# Antibody recognition of a PRC-barrel domain

A site that mixes nonpolar side chains with exposed charges poses a double problem: a binder must cover the former without depriving the latter of water or a polar partner. The PRC-barrel domain-containing protein from Micromonosporaceae presented such a site to an antibody Fv. All structures and binding effects described here were predicted by computation, and none was measured.

Target sequence: MNNRTMIRLTETGHRAAAPGRMLGVRVTDRDGNALGTVDDLLVDADARRFRLISVEHGGVVGFGATPSFIPVEAVDAMSRHEIRVGHSSAQVADAPLYDASMMGAGEFCESLYGYYGLRPAA

Starting Fv sequence: VH: QVQLVQSGAEVKKPGASVKVSCKASGYDFEFHYMHWVRQAPGQGLEWVGWILILFDIPFYAQKFRGRVTMTRDTSISTAYMELSRLRSDDTAVYYCARQLQGSGGGSLLLDPWGRGTLVTVSS VL: QAVLTQPPSVSGAPGQRVTISCTGSSSNLGGGASAHWYQQLPGTAPKLLIYENNKRPSGVPDRFSGSKSGTSASLAITGLQAEDEADYYCQSREVNNINAVFGGGTQLTVL

Predicted complex (target, then binder):
């Protein structure tokens, strides 16, 4: 049973931390197609480690209003102005959805990493 | 010009730890992955792992998991690799290499490389 | 064992053409990951020679070229010169992550 607690960076008052500079940055898929923008970063409180990037889609075709969560290990490249995810828009759209009424944040994170074929850093 | 300047050679006994540094200049250090690759005498290149600098997130090759720690200090643009419980077969040159952003998906380009740090493990 | 397979050595005479093969699998080259090549002179760090299958960085002579097809990549050196005597490594990535994979290296001897 996974008992991890996930904290949103935007709710901590620590937006000025270096990763917080990615807030509002454009996110693209592996082919450079728009996915949206970073609206939050999620921290595993127990490990004190960033785990997930929350991407708001802002009307991108194929996505609703619910943000997608993407493991930080799924980032292939970044710059001051762009985060490129190594997966297609279709793959991101098909990823497991978080439902707090049905699962804990740790369980969701594990299912998400499994979906992307990734192993989290320690 | 982009440079990666590594710390000097180290001689260690089995069971000790070593921490190698890699100081970067000439690019936006925090927006790149840094990779660590080693080469034992007369052998090929062996990937040790990467660190995503901005997020301070390392990932280690399975062979090294549990013995390696990769860190960084963005205030001095320096990446570190620490290898513990050293064995004689850890004797190698340890390289840092910057992941350069490629033009499309499927590219993992390492350029430039540091000059390497020789770590010798002997009793 | 190296993830990508290269011949341990190749040789050629000055002025000749040599090729160095690099064979992977569907989890790397065959799955769409690019091939890169590094030249390593004795006692030095690897230096980028060919990137993204067939592109040359500034300063690399056009007698070095690369190609990729299916699970295999190839480095070709024409007009072979004595200074080309070095070790050559191919490198790629796993298709689902940014973990680097390397060939075992090829020692080029110029006769």

Heavy- and light-chain residues carry the prefixes H: and L:, target residues carry none, and numbering is sequential along each chain. Initially, the first two heavy-chain loops covered a patch around Pro19, Met22, Phe50 and Met78, while Arg21 and Asp76 made salt bridges to the antibody. A script made replacements in the parent sequence, meaning the best design up to that point.

## 1. H:p.Phe31Asn + H:p.Ile57Trp + H:p.Gln101Met

H:Phe31 lay against Met22, Met78, Ser79 and Arg80, and H:Ile57 against Phe50 and Val72. H:Gln101 touched Ala77 and hydrogen-bonded to the Met78 backbone. Predicted binding was much weaker, and the starting sequence was retained. The complex could not be modelled reliably, so lost nonpolar contact at H:31 and crowding by tryptophan remained conjectures.

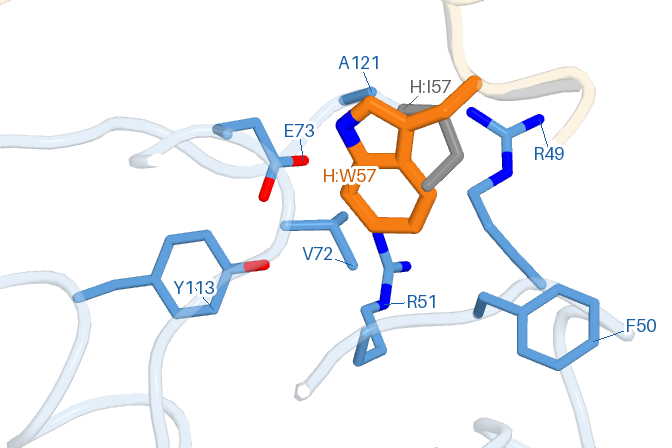
H:p.Ile57Trp overlaid on the parent pose near Phe50, Val72 and Glu73, with the old side chain gray, the new one orange and target residues blue. Here and below, any dashes link polar atoms that lie close in one sampled model; the text goes by what most predictions agree on, which may be fewer bonds.

## 2. H:p.Phe31Asn + H:p.Gln99Arg

Asparagine again replaced the ring beside Met22 and Met78, while arginine replaced a glutamine bonded to the Asp76 backbone. The pair gave much weaker predicted binding and was discarded. No dependable structure emerged. Suspicion fell on the small, polar H:Asn31, shared with design 1, although it was never tested alone.

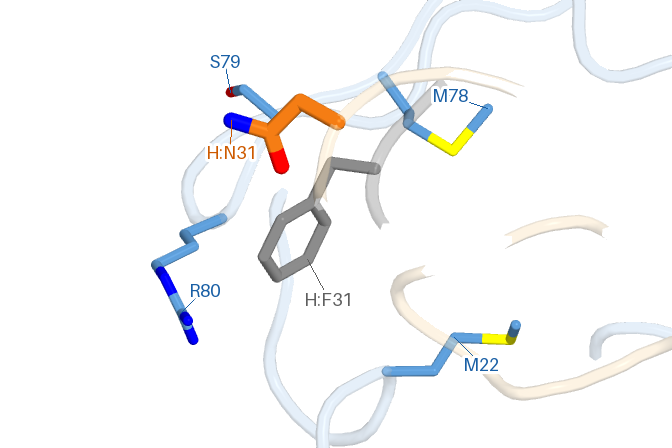
H:p.Phe31Asn with Met22, Met78, Ser79 and Arg80.

## 3. H:p.Phe31Leu + H:p.Gln99Arg + H:p.Gly104Glu

H:Phe31 covered the two methionines, H:Gln99 bonded to the Asp76 backbone, and H:Gly104 grazed Arg84. Predicted binding was stronger, and this design became the parent sequence.

H:Leu31 met Arg21, Met78 and Ser79, H:Arg99 took over the Asp76 salt bridge from L:Arg93, and H:Glu104 scarcely reached Asp76. Arg21 also gained a salt bridge with H:Asp28 and contact with H:Leu54. Since design 2 also carried H:Arg99, the difference between them lay at H:31 or H:104. Leucine plausibly preserved nonpolar contact while letting the loops settle around Arg21.

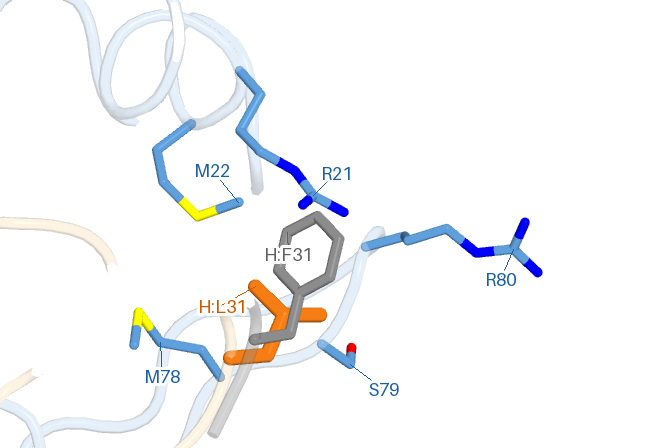
H:p.Phe31Leu with Arg21, Met22, Met78 and Ser79.

## 4. H:p.Leu31Phe + H:p.Ile57Arg

In the parent sequence, H:Leu31 adjoined Arg21, Met78 and Ser79, and H:Ile57 rested on Val72 and Glu73. Replacing both made predicted binding weaker, and neither change was kept. Phenylalanine regained its original contacts, but Arg21 lost H:Asp28 and H:Leu54. H:Arg57 paired with Glu73 and bonded to the Phe50 backbone, yet approached Arg49 and Arg51, where repulsion may have offset those gains.

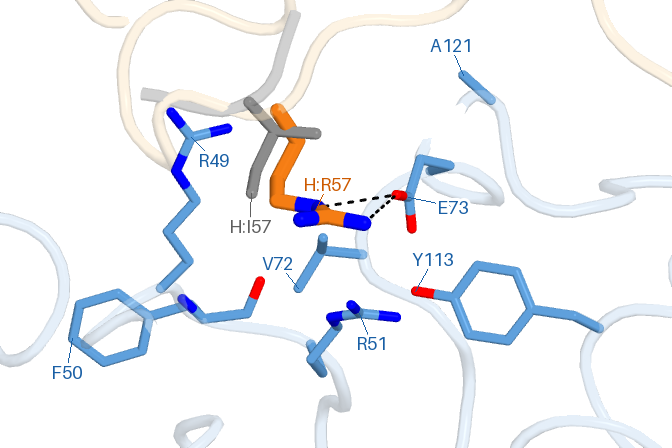
H:p.Ile57Arg with Arg49, Phe50, Arg51 and Glu73.

## 5. H:p.Leu31Ile + H:p.Asp56Glu + L:p.Ile98Leu

Besides H:Leu31 at Arg21, Met78 and Ser79, this design altered H:Asp56, which made a backbone hydrogen bond to Arg49, and L:Ile98, which brushed Glu73. Predicted binding became much weaker, so the parent sequence stood. No trustworthy contacts were available to explain it. All three replacements conserved chemical class, suggesting that branching or length mattered.

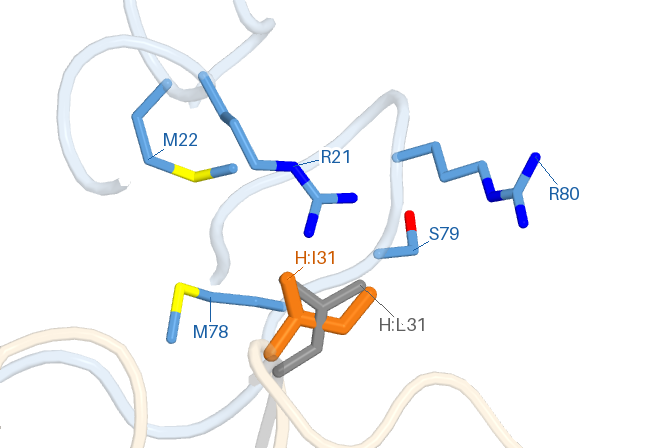
H:p.Leu31Ile with Arg21, Met78 and Ser79.

## 6. H:p.Phe59Glu + L:p.Asn97Phe

H:Phe59 leaned on Arg119, and L:Asn97 only just reached Gly117. Predicted binding was essentially unchanged, and the design was not adopted. H:Glu59 formed a salt bridge with Arg119, while L:Phe97 settled against Gly117. The ion pair may merely have repaid the cost of lost ring contact and displaced water.

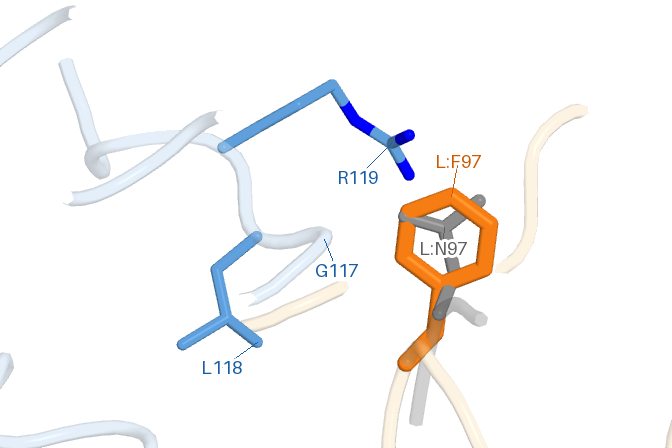
L:p.Asn97Phe with Gly117, Leu118 and Arg119.

## 7. H:p.Ile57Thr + H:p.Gln101Arg + L:p.Ile98Pro

H:Ile57 contacted Val72 and Glu73, H:Gln101 contacted Ala77, and L:Ile98 skimmed Glu73. Stronger predicted binding made this the new parent sequence.

H:Thr57 kept both neighbours with a smaller side chain. H:Arg101 retained Ala77 and formed a salt bridge with Glu82, although it also lay against the like-charged Arg84. L:Pro98 met Leu118. Elsewhere, H:Pro58 reached Ala121, H:Arg65 touched Arg119, and the H:Gly102 backbone bonded to Arg84. Both the ion pair and the broader contact may have helped, but their contributions could not be separated.

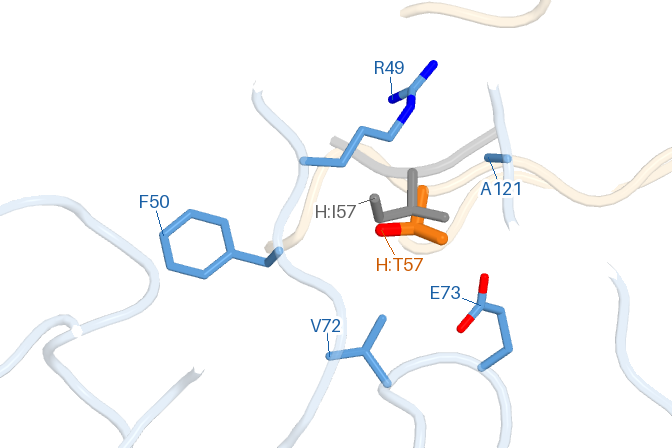
H:p.Ile57Thr with Val72, Glu73 and Ala121.

## 8. H:p.Glu30Asp + H:p.Tyr33Met + H:p.Pro58Arg

H:Glu30 paired with Arg21, H:Tyr33 touched Val75 and bonded to its backbone, and H:Pro58 touched Ala121. Predicted binding stayed about level, leaving the parent sequence in place. The shorter H:Asp30 lost the salt bridge, H:Met33 contacted Val75 and Asp76 without the hydrogen bond, and H:Arg58 approached Arg49. New contacts from H:Leu52 and H:Phe55 to Met78 may have compensated.

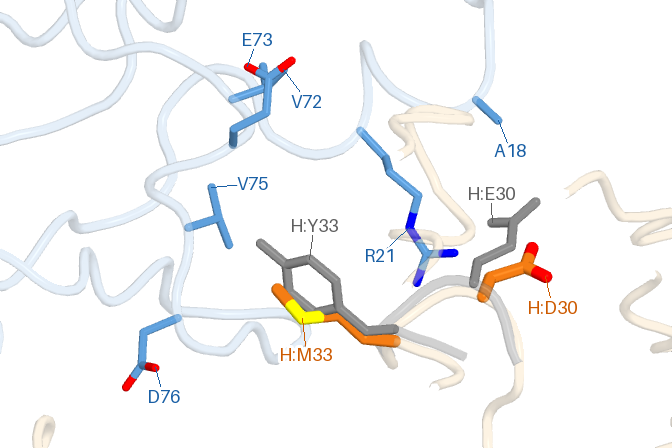
H:p.Tyr33Met + H:p.Glu30Asp with Arg21, Val75 and Asp76.

## 9. H:p.Leu31Pro + H:p.Tyr33Leu

H:Leu31 now rested mainly on Ser79, while H:Tyr33 held Val75. The design was rejected for much weaker predicted binding. H:Pro31 touched Met78 and Ser79, but H:Leu33 hardly reached the target, and H:Leu54 lost Met78. Salt bridges from H:Arg99 and L:Arg93 to Asp76 brought no rescue. Because design 8 tolerated losing the Val75 hydrogen bond, poorer packing or loop strain from proline seemed likelier causes.

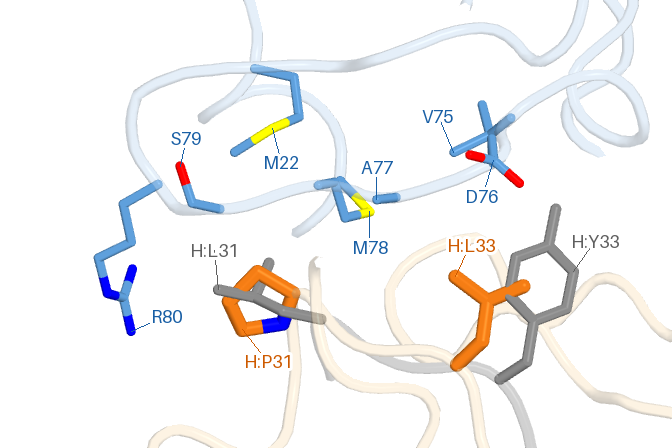
H:p.Leu31Pro + H:p.Tyr33Leu with Val75, Asp76, Met78 and Ser79.

## 10. H:p.Leu31Phe + H:p.Thr57Ile + L:p.Pro98Ile

Three residues reverted to their starting identities: H:Leu31 on Ser79, H:Thr57 on Val72 and Glu73, and L:Pro98 on Leu118. Predicted binding was weaker, and the reversions were dropped. All three larger side chains found contacts, but H:Pro58 lost Ala121 and H:Asp28 lost Arg21. The latter loss repeated design 4, suggesting that H:Phe31 disfavored that salt bridge.

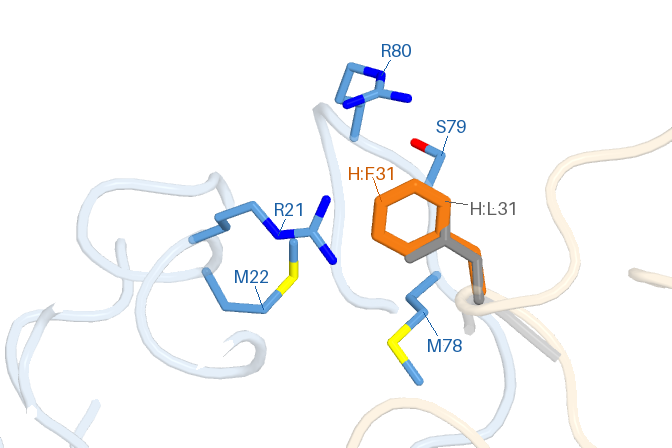
H:p.Leu31Phe with Arg21, Met22, Met78 and Arg80.

## 11. L:p.Asn97Thr + L:p.Asn99Lys

L:Asn97 grazed Gly117, and L:Asn99 had no consistent target partner. There was no appreciable change in predicted binding, so the parent sequence remained. L:Thr97 lay closer against Gly117, while L:Lys99 stayed unengaged. Both positions appeared peripheral, and restoration of the salt bridge between L:Arg93 and Asp76 brought no net benefit.

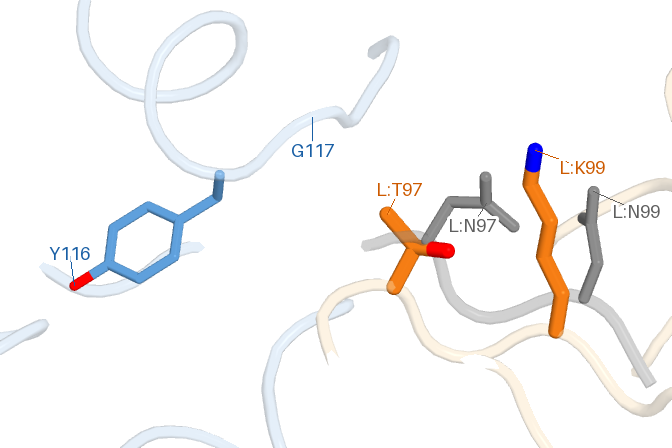
L:p.Asn97Thr + L:p.Asn99Lys with Tyr116 and Gly117.

## 12. H:p.Pro58Glu + H:p.Gly105Ala + L:p.Asn97Thr

H:Pro58 touched Ala121, H:Gly105 skirted Arg30, Asp76 and Arg84, and L:Asn97 brushed Gly117. Predicted binding roughly matched that of the parent sequence, which was retained. H:Glu58 paired with Arg49, H:Ala105 contacted Arg30 and Arg84, and L:Thr97 remained marginal. Together with design 8, this suggested that H:58 tolerated either charge.

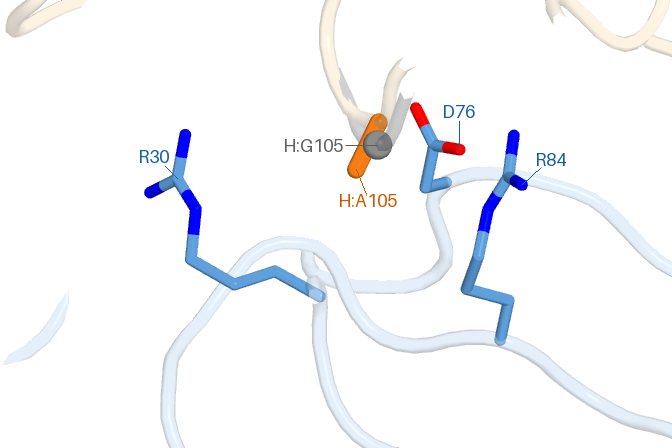
H:p.Gly105Ala with Arg30, Asp76 and Arg84.

## 13. H:p.Asp28Tyr + H:p.Glu30Tyr

Both acidic residues formed salt bridges with Arg21. With tyrosines in their place, predicted binding was much weaker, and the design was set aside. The antibody shifted, with H:Tyr28 hydrogen-bonding to Arg80 and H:Tyr30 only skimming Met78 and Arg80. Design 8 had tolerated losing one bridge, so Arg21 probably needed at least one acidic partner.

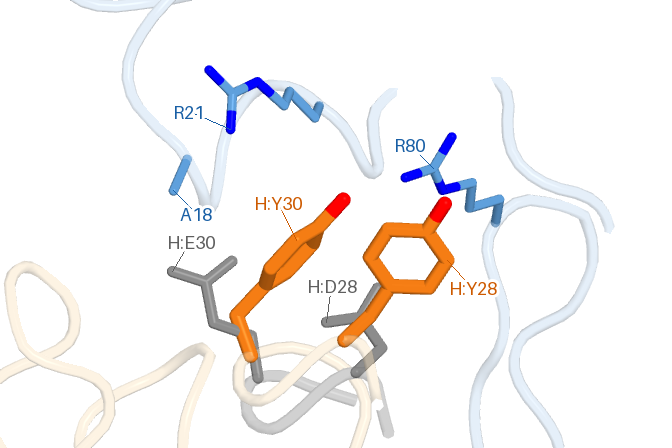
H:p.Asp28Tyr + H:p.Glu30Tyr with Ala18, Arg21 and Arg80.

## 14. H:p.Leu31Asn + H:p.Trp50Pro + H:p.Leu54Ile

H:Leu31 touched Ser79, H:Trp50 touched Glu73, and H:Leu54 nestled among Ala18, Pro19, Arg21, Met22 and Met78. Much weaker predicted binding ruled out this combination. The antibody moved, none of the new residues held a stable target contact, and H:Asp28 lost Arg21. Proline may have distorted the strand supporting the second heavy-chain loop, although H:Asn31 had also accompanied large losses before.

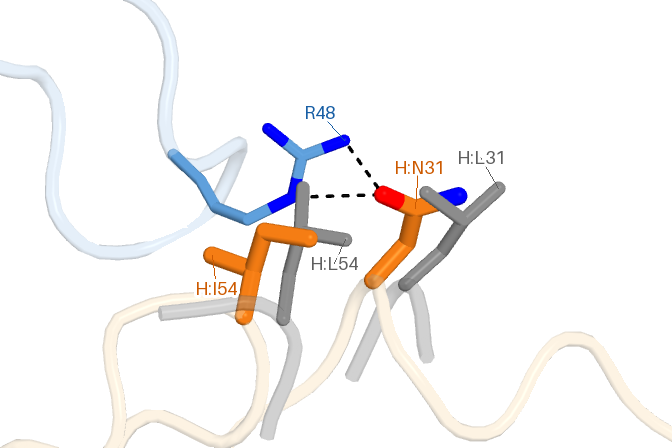
H:p.Leu54Ile + H:p.Leu31Asn with Arg48, the parent antibody overlaid on the new pose.

## 15. H:p.Phe55Trp + H:p.Thr57Leu

H:Phe55 sat among Pro19, Leu41, Phe50 and Val72, with H:Thr57 on Val72 and Glu73. Enlarging both made predicted binding much weaker, and neither was kept. H:Trp55 reached additional nonpolar residues and bonded to the Pro19 backbone, while H:Leu57 touched Val72 and Ala121. However, H:Trp50 lost Glu73, H:Leu52 lost Val72, and H:Leu54 lost Pro19. The added bulk apparently made its contacts at its neighbours' expense.

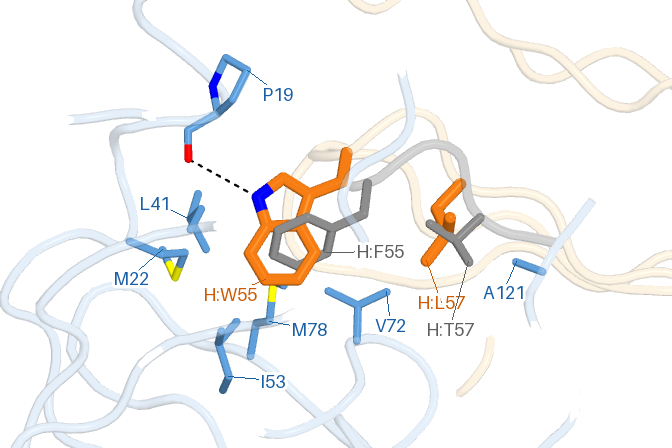
H:p.Phe55Trp + H:p.Thr57Leu with Pro19, Leu41, Val72 and Ala121.

## 16. H:p.Leu52Gly + H:p.Asp56Phe + H:p.Glu104Trp

H:Leu52 contacted Val72, H:Asp56 made a backbone hydrogen bond to Arg49, and H:Glu104 lightly touched Asp76 and Arg84. Predicted binding was much weaker, and the parent sequence stayed. The modelled arrangement was too uncertain to interpret. Disruption of the second heavy-chain loop was one possibility, since glycine removed a nonpolar side chain and added flexibility.

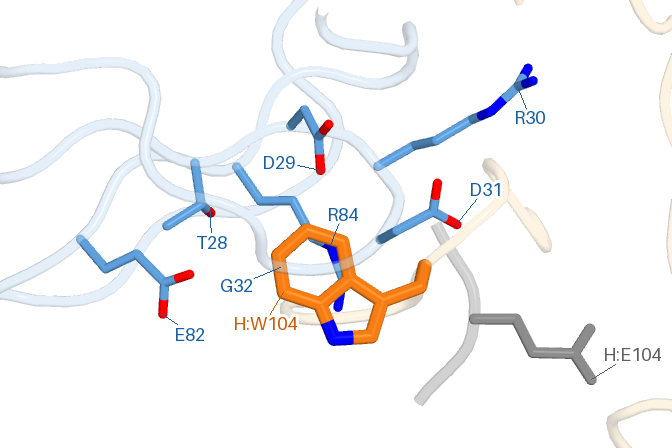
H:p.Glu104Trp overlaid on the parent pose near Arg30, Glu82 and Arg84.

## 17. H:p.Tyr33Lys + H:p.Arg99Leu

H:Tyr33 lay on Val75 and bonded to its backbone, whereas H:Arg99 by now only grazed Val75 and Asp76. Predicted binding was stronger, and both replacements were kept.

H:Lys33 preserved the hydrogen bond and lay against Asp76, which H:Leu99 scarcely contacted. L:Arg93 regained its Asp76 salt bridge, and H:Leu52 moved from Val72 to Val75 and Met78. Relocating a positive charge from H:99 to H:33 may have suited this acidic region. The restored bridge alone was an unlikely explanation, having also appeared in designs 9 and 11.

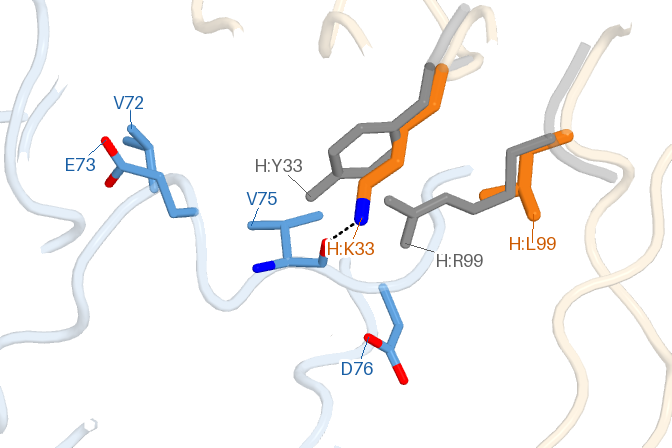
H:p.Tyr33Lys + H:p.Arg99Leu with Val72, Glu73, Val75 and Asp76.

## What the predictions favored

Design 17 was the best overall, with much stronger predicted binding than the starting Fv and a confidently modelled interface. Built through designs 3, 7 and 17, it carried H:p.Phe31Leu + H:p.Tyr33Lys + H:p.Ile57Thr + H:p.Gln99Leu + H:p.Gln101Arg + H:p.Gly104Glu + L:p.Ile98Pro.

Final Fv sequence: VH: QVQLVQSGAEVKKPGASVKVSCKASGYDFELHKMHWVRQAPGQGLEWVGWILILFDTPFYAQKFRGRVTMTRDTSISTAYMELSRLRSDDTAVYYCARLLRGSEGGSLLLDPWGRGTLVTVSS VL: QAVLTQPPSVSGAPGQRVTISCTGSSSNLGGGASAHWYQQLPGTAPKLLIYENNKRPSGVPDRFSGSKSGTSASLAITGLQAEDEADYYCQSREVNNPNAVFGGGTQLTVL

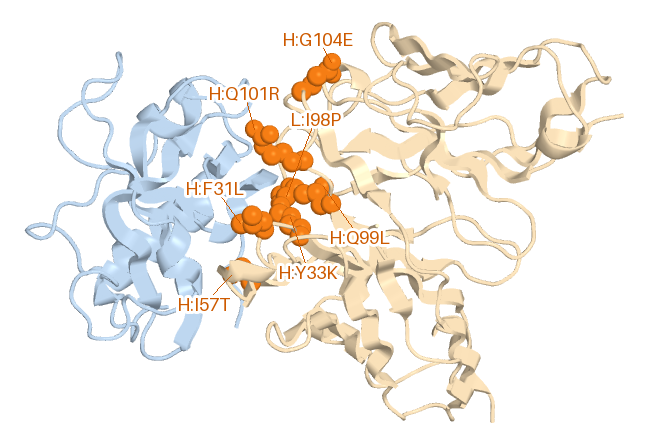
The final complex, with the target pale blue, the antibody pale orange and side chains differing from the start as orange spheres.

Because replacements always came in groups, preferences at single positions remained inferences. The predictions favored a closely fitted nonpolar core, with H:Leu52, H:Leu54 and H:Phe55 covering Pro19, Met22, Leu41, Phe50, Val72, Val75 and Met78, and H:Trp50 beside Glu73. Modest side chains suited its margins: leucine at H:31, threonine at H:57 and proline at L:98.

Around this core, they favored acids at H:28 and H:30 for Arg21, lysine at H:33 for the Val75 backbone and Asp76, and arginines at L:93 and H:101 for Asp76 and Glu82, respectively. Extra contacts at H:58, H:59, H:105 and L:97 brought no evident gain.

The predictions disfavored combinations that removed both acids near Arg21, put asparagine, proline, isoleucine or phenylalanine in place of H:Leu31, enlarged H:55 or H:57, or altered H:50, H:52, H:54 or H:56. Added contacts counted for little when they unsettled the existing fit.